# Minibinder mutations against a GUN4-like domain

The target is a GUN4-like domain-containing protein from Desertifilum.

Target sequence: MSSQPQSESSELPLISANGVDYRYLQDLLKAGEWLEADMETARRMLEAARKEAEAWLEIADIDNFPGEDLHILDQLWLNYSKGRFGFSVQAQIYRSLGGTRNYDEKIWEAFGDRTGWCQHTAWLYYSDLTFNLSAPPGHLPALGWHPFMGYGGEIGWWAALFSRPELSAT

Starting binder sequence: MSEKFKEFRKNAREMVKAVKKTFDKKDIKELEKAFKELIKEFYKAWEDADVKELIITINEFQKLYNELKKKKKELQ

Co-folded model of the target and the binder:
């Protein structure tokens, strides 16, 4: 392996080896269009996992998700939110609360409270999320467009995502 | 295109009514299958949609999902 890719590869590549193009997501994040960026993130994840026809990702798809694509997604959210948003921010919060690959309802509720997905013991609807930088750390991406994945979705989906090694390099 | 998303929301609201009236685990499974098909159709139409229409439709889908979860616990 080359220990140092050349100068062009020192920048975040926006077209992954799998051919998924993240340039529109970058444009949305740069413009502060957080809602649209959250929706675009979900679309690109479906594309990267080759699950667009199914329109959802199962836990196994998260376990097999391309690591390069996951890294690009996380770096884009980190870079344009000054470290406030991104899957790695969420994973760190989840771990700090005792979260593991094994889903625990009490830990998940604490995560929801910490990230602002839950308020006053109630999980928010997608329209009630805060799509700007005043939101708590880890509030986005929420991927709430799909009720079977994203926040409030199937048990264990997020635990699988946050257990990905690409998100533990803090 | 806004008419298509109004239809998605109408279908979701009709399914909520059906979920509330059911007493049978088999009916819940059929409603879940119908909901998943509705989500696939929504995703196919997504790129042509106004963001406001998407948000309103997503909220109705969340309401349906919450009712399904509640009913499934009641029918265990």

All structures and binding outcomes described here are computed predictions, not experimental measurements.

## 1. F35L/I58M/K63I

F35L/I58M/K63I scores about level with the parent sequence. In binder helix 2, Leu35 gives up the contacts of Phe35 with target Pro147 and Phe148. In helix 3, Met58 keeps target Tyr126 and exchanges Trp145 for His146 and Pro147, while Ile63 meets target Tyr125 as lysine does. Gains and losses may cancel, and the parent is retained.

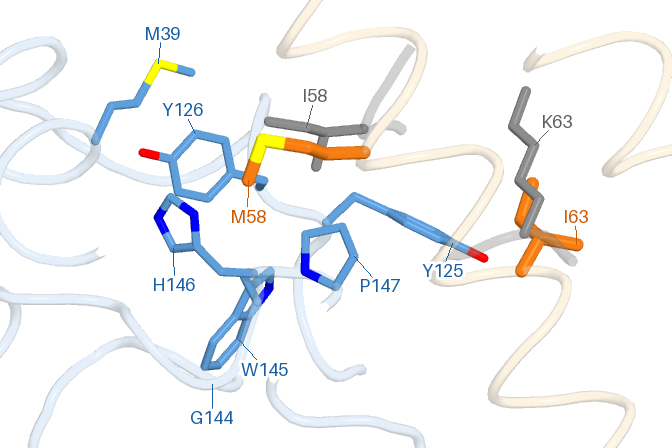
I58M and K63I near target Tyr125, Tyr126 and Pro147, with old side chains gray, new ones orange and target residues blue. Dashes in these pictures mark polar contacts in a single prediction; the description keeps to bonds found in a majority of the models.

## 2. Y43I/L54I

Y43I/L54I is predicted to impair binding severely and is discarded. Tyr43, in binder helix 2, spans target Arg43, Leu46, Glu52, Ala55 and Trp145; isoleucine reaches only Ala55 and Trp145. The salt bridge from binder Glu47 to target Arg43 also disappears. Ile54 preserves leucine's contact with target Met39, making the lost aromatic ring the likelier cause.

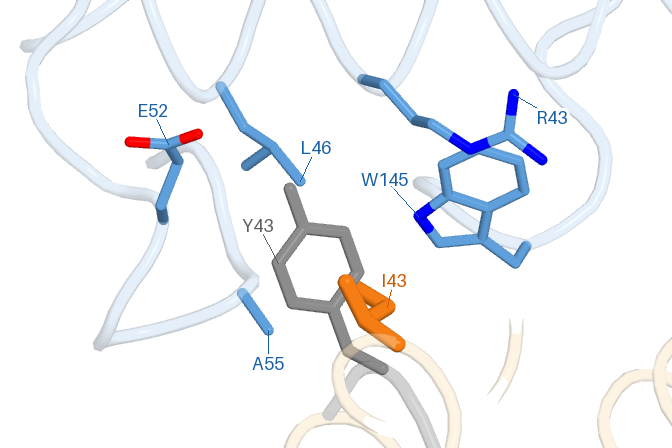
Y43I beside target Arg43, Leu46, Ala55 and Trp145.

## 3. K40I/E47W

With K40I/E47W, the modelled interface deteriorates, so the parent stands. In binder helix 2, Ile40 keeps target Glu54 and adds Ala55, but lacks lysine's complementary charge. Trp47 still lies against target Arg43 without glutamate's salt bridge. Either loss of charge could contribute.

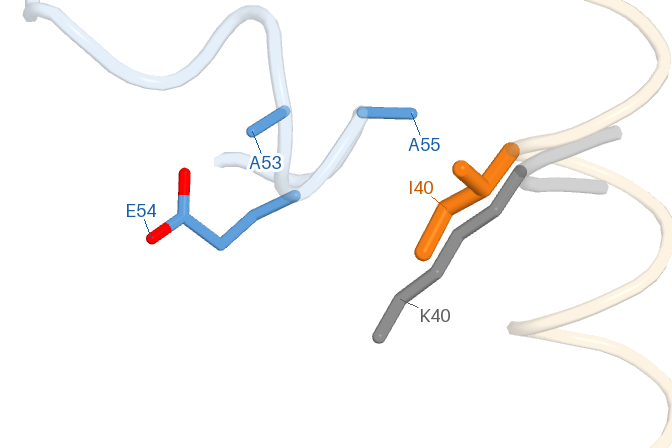
K40I beside target Ala53, Glu54 and Ala55.

## 4. K36T/N59T

K36T/N59T is expected to reduce affinity and is not kept. Binder Lys36 lays its long chain against target Trp56 and Phe148, whereas threonine only grazes Trp56. Binder Phe35 and Ile39 also lose contact with target Phe148. Thr59, in helix 3, preserves asparagine's hydrogen bonding to target Ser127 and adds Tyr125 packing, which points toward position 36 as the cause.

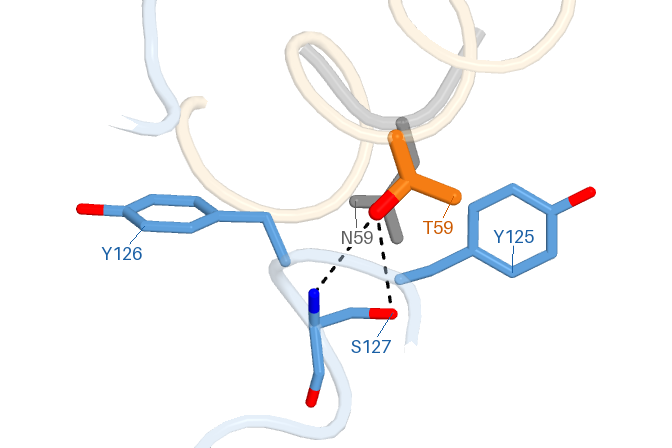
N59T beside target Tyr125, Tyr126 and Ser127.

## 5. L54I/Q62G/Y65R

The predicted effect of L54I/Q62G/Y65R is neutral, leaving the parent in place. Binder Ile54 keeps target Met39. Gly62 forfeits glutamine's packing on target Tyr125 and its hydrogen bonds to the Tyr126 backbone and Tyr151. Arg65 replaces tyrosine's contacts with target Pro147, Phe148 and Gly153 by packing on Gly150 and bonding to the Gly144 backbone. The binder shifts, and arginine may compensate for the missing glutamine.

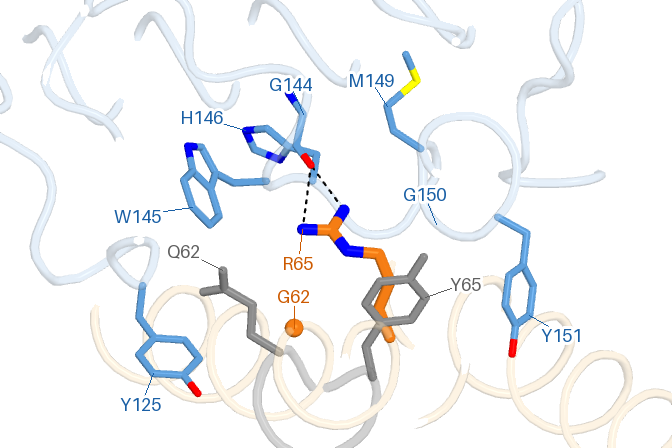
Y65R and Q62G near target Tyr125, Gly144, Gly150 and Tyr151.

## 6. F61H

F61H leaves predicted binding essentially unchanged and is not adopted. Either ring at this position in binder helix 3 only brushes target Pro147, which probably explains the tolerance for a more polar residue.

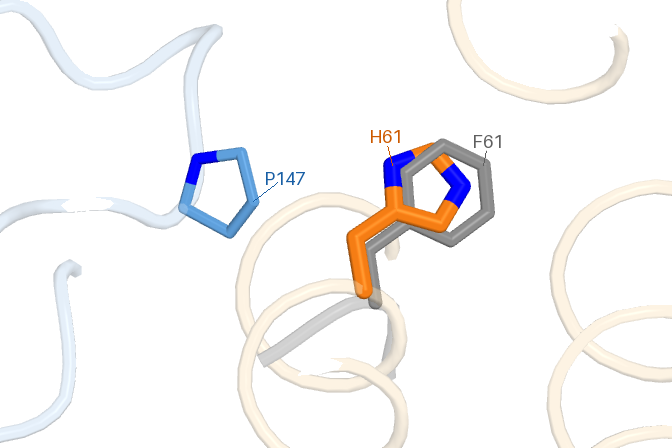
F61H beside target Pro147.

## 7. K36R

K36R scores on a par with the parent sequence, which is retained. Binder Arg36 keeps lysine's contact with target Trp56 but loses Phe148. A long, basic side chain against the tryptophan ring appears sufficient.

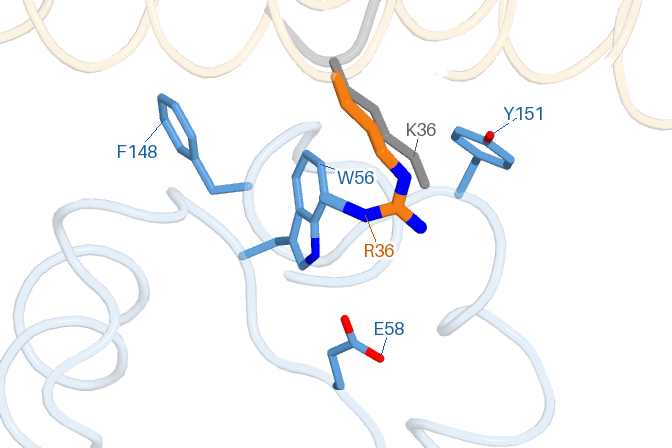
K36R near target Trp56, Glu58 and Phe148.

## 8. L54K/F61H/Q62N

L54K/F61H/Q62N scores below the parent sequence and is dropped. Binder Lys54 still contacts target Met39 but brings a charge to a nonpolar contact. The shorter Asn62 trades glutamine's hydrogen bonds for one to the target Trp145 backbone, and His61 settles against Pro147. Since F61H alone is neutral, positions 54 and 62 are the stronger suspects.

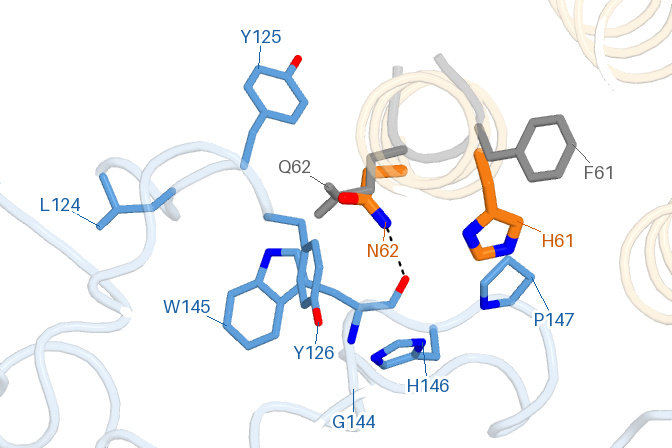
Q62N and F61H near target Tyr125, Trp145 and Pro147.

## 9. I39V/Q62I

For I39V/Q62I the predicted effect is negative, and neither mutation is kept. In binder helix 2, Val39 retains target Pro147 but loses isoleucine's reach to His146 and Phe148. Ile62 packs against target Tyr125 and Trp145, but its side chain cannot hydrogen-bond as glutamine's does. Either change could be responsible.

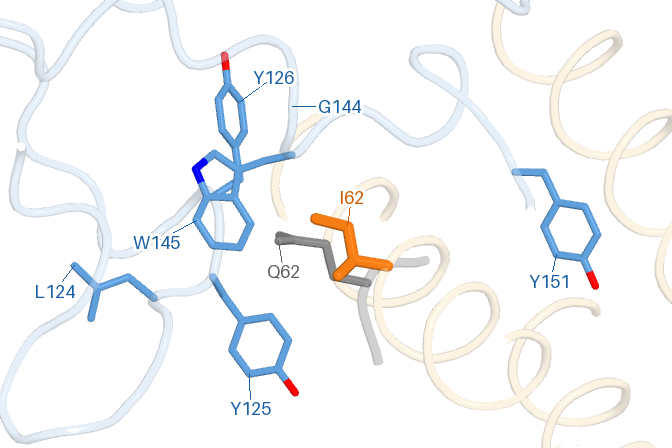
Q62I near target Tyr125, Tyr126, Trp145 and Tyr151.

## 10. L54I/I55R/I58E

L54I/I55R/I58E scores far below the parent sequence and is rejected. No reliable binding arrangement emerges, so new contacts cannot be assigned. In the parent, binder Ile55 rests on target Leu35, Tyr126 and Ser127, and Ile58 on Tyr126 and Trp145. Burying charges against this largely hydrophobic surface is probably costly, whereas L54I is tolerated in design 5.

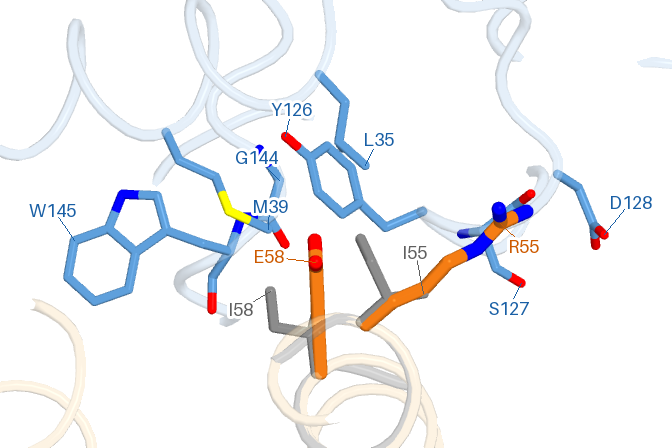
I55R and I58E, overlaid on the parent's pose, near target Leu35, Tyr126 and Trp145.

## 11. Y43Q/K69Q

Y43Q/K69Q is predicted to impair binding, and the parent carries on. Of tyrosine's broad contact surface, binder Gln43 retains only target Ala55, and binder Phe35, Ile39 and Tyr65 lose target Pro147. Binder position 69 hardly reaches the target with either side chain. As in design 2, removal of the ring is the probable cause.

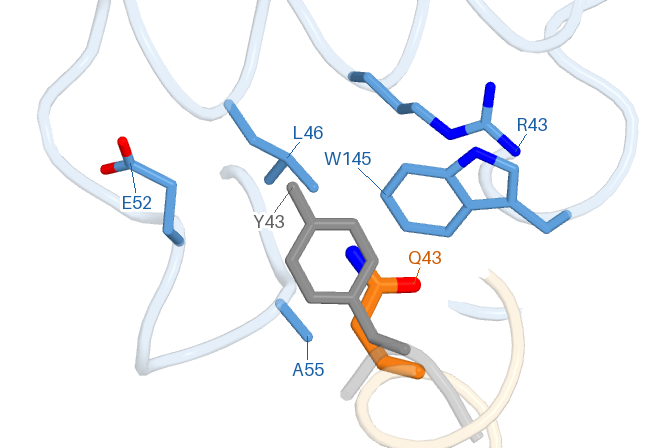
Y43Q beside target Arg43, Leu46, Ala55 and Trp145.

## 12. N59D

N59D is expected to enhance affinity and becomes the parent sequence. Binder Asp59 preserves asparagine's hydrogen bonds to target Ser127 and its backbone, adds one to the Tyr126 backbone, and packs on Tyr125. A carboxylate is well suited to accepting bonds from backbone amides and a serine hydroxyl, which plausibly explains the gain.

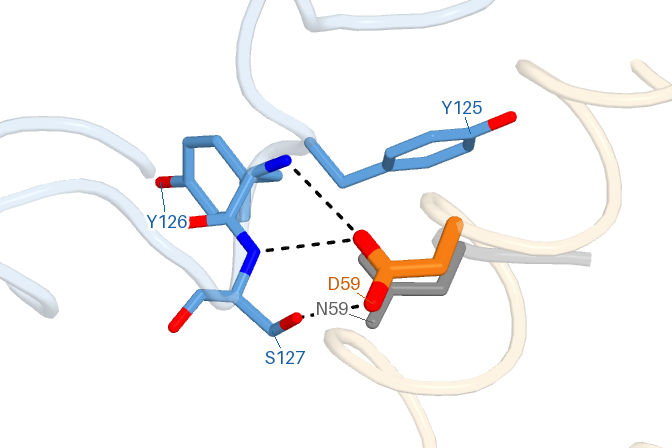
N59D beside target Tyr125, Tyr126 and Ser127.

## 13. K36Q/D59Y/Q62H

The modelled interface deteriorates sharply with K36Q/D59Y/Q62H, so the N59D parent remains. Binder Tyr59 and His62 still contact target Tyr125, but the hydrogen bonds of Asp59 to Tyr126 and Ser127 vanish. So do those of Gln62, which in this parent reach the target Leu124 backbone and Trp145. Binder Gln36 also loosens lysine's contact with target Trp56. The lost polar network probably matters, although no mutation is isolated.

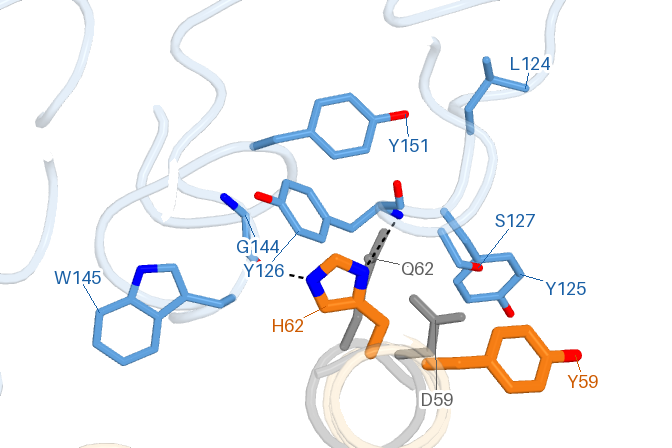
Q62H and D59Y near target Leu124, Tyr125, Ser127 and Trp145.

## 14. R9I/I39V/Y65R

R9I/I39V/Y65R scores above the parent sequence and replaces it. Binder Arg65 keeps the contact that tyrosine makes with target Tyr151 in this parent, and adds hydrogen bonds to the backbone of Gly144, His146 and Gly150. Its guanidinium group suits a loop presenting carbonyl oxygens. Binder Val39 keeps target Trp56 and Pro147 but loses Phe148, while position 9, in helix 1, has no persistent target contact before or after. Arg65 is the likeliest contributor, though it is not tested alone.

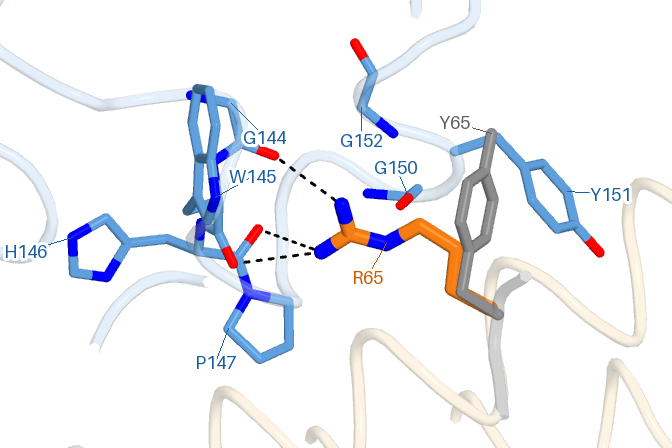
Y65R beside target Gly144, His146, Gly150 and Tyr151.

## 15. K36R/W46F/K63R

K36R/W46F/K63R is expected to leave affinity about the same and is not carried forward. Binder Phe46 covers target Met39 and Arg43 as tryptophan does, and Arg63 keeps lysine's contact with target Tyr125. Arg36 stays on target Trp56 and adds a salt bridge to Glu58, without evident benefit from the set as a whole.

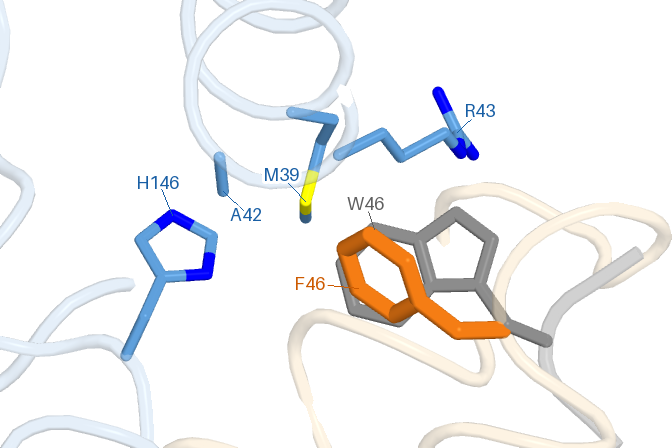
W46F beside target Met39 and Arg43.

## 16. E47D/N66W

The modelled interface improves with E47D/N66W, and both mutations are kept. Asn66, in binder helix 3, scarcely reaches target Tyr125, whereas tryptophan packs against Trp123 and Tyr125. Binder Asp47 preserves glutamate's salt bridge with target Arg43. The added aromatic surface probably outweighs the loss of Asp59 packing on target Ser127 and of the Gln62 bond to target Leu124.

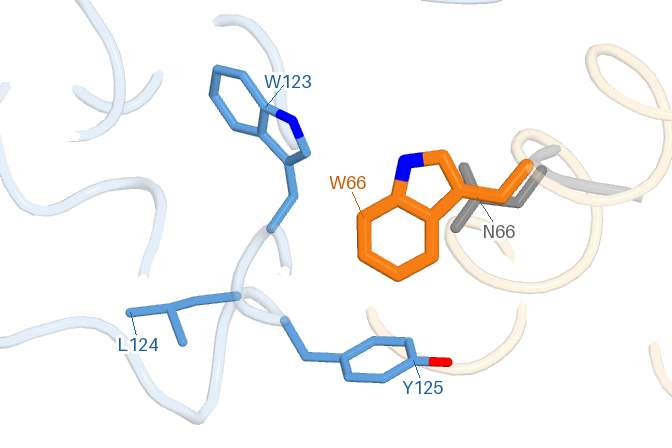
N66W beside target Trp123, Leu124 and Tyr125.

## Final design and target preferences

Design 16 is the best overall. It carries R9I/I39V/E47D/N59D/Y65R/N66W and scores far above the starting binder, with a confidently predicted interface.

Final binder sequence: MSEKFKEFIKNAREMVKAVKKTFDKKDIKELEKAFKELVKEFYKAWDDADVKELIITIDEFQKLRWELKKKKKELQ

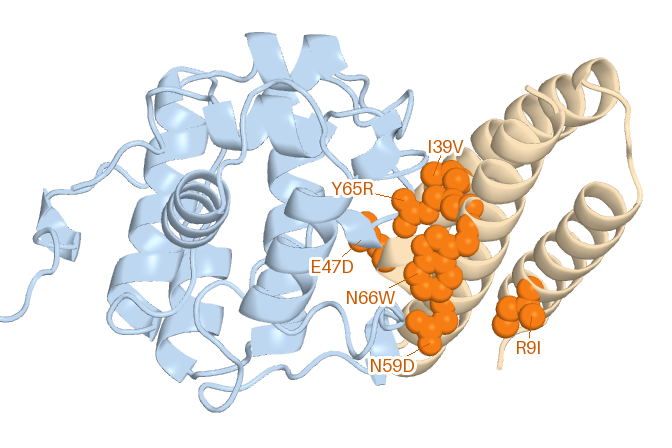
The final complex, with the target pale blue, the binder pale orange and side chains that differ from the start as orange spheres.

The predictions favor a hydrophobic center flanked by specific polar contacts. In binder helix 2, they favor Tyr43 across target Arg43, Leu46 and Ala55, an aromatic residue at 46 against Met39, an acid at 47 facing Arg43, and lysine or arginine at 36 against Trp56. In helix 3, nonpolar residues at 54, 55 and 58 cover target Leu35, Met39 and Tyr126. Asp59 bonds to target Tyr126 and Ser127, Arg65 to the backbone of the Gly144–Gly150 stretch, and Trp66 covers Trp123 and Tyr125. Only Asp59 is shown to improve predicted binding on its own.

The models disfavor designs with a nonaromatic residue at binder position 43, charges at 54, 55 or 58, tyrosine at 59, or threonine or glutamine at 36, although each comes with other mutations. Gln62 is best retained, since no design replacing it scores above its parent, while positions 61 and 63 tolerate the substitutions tried.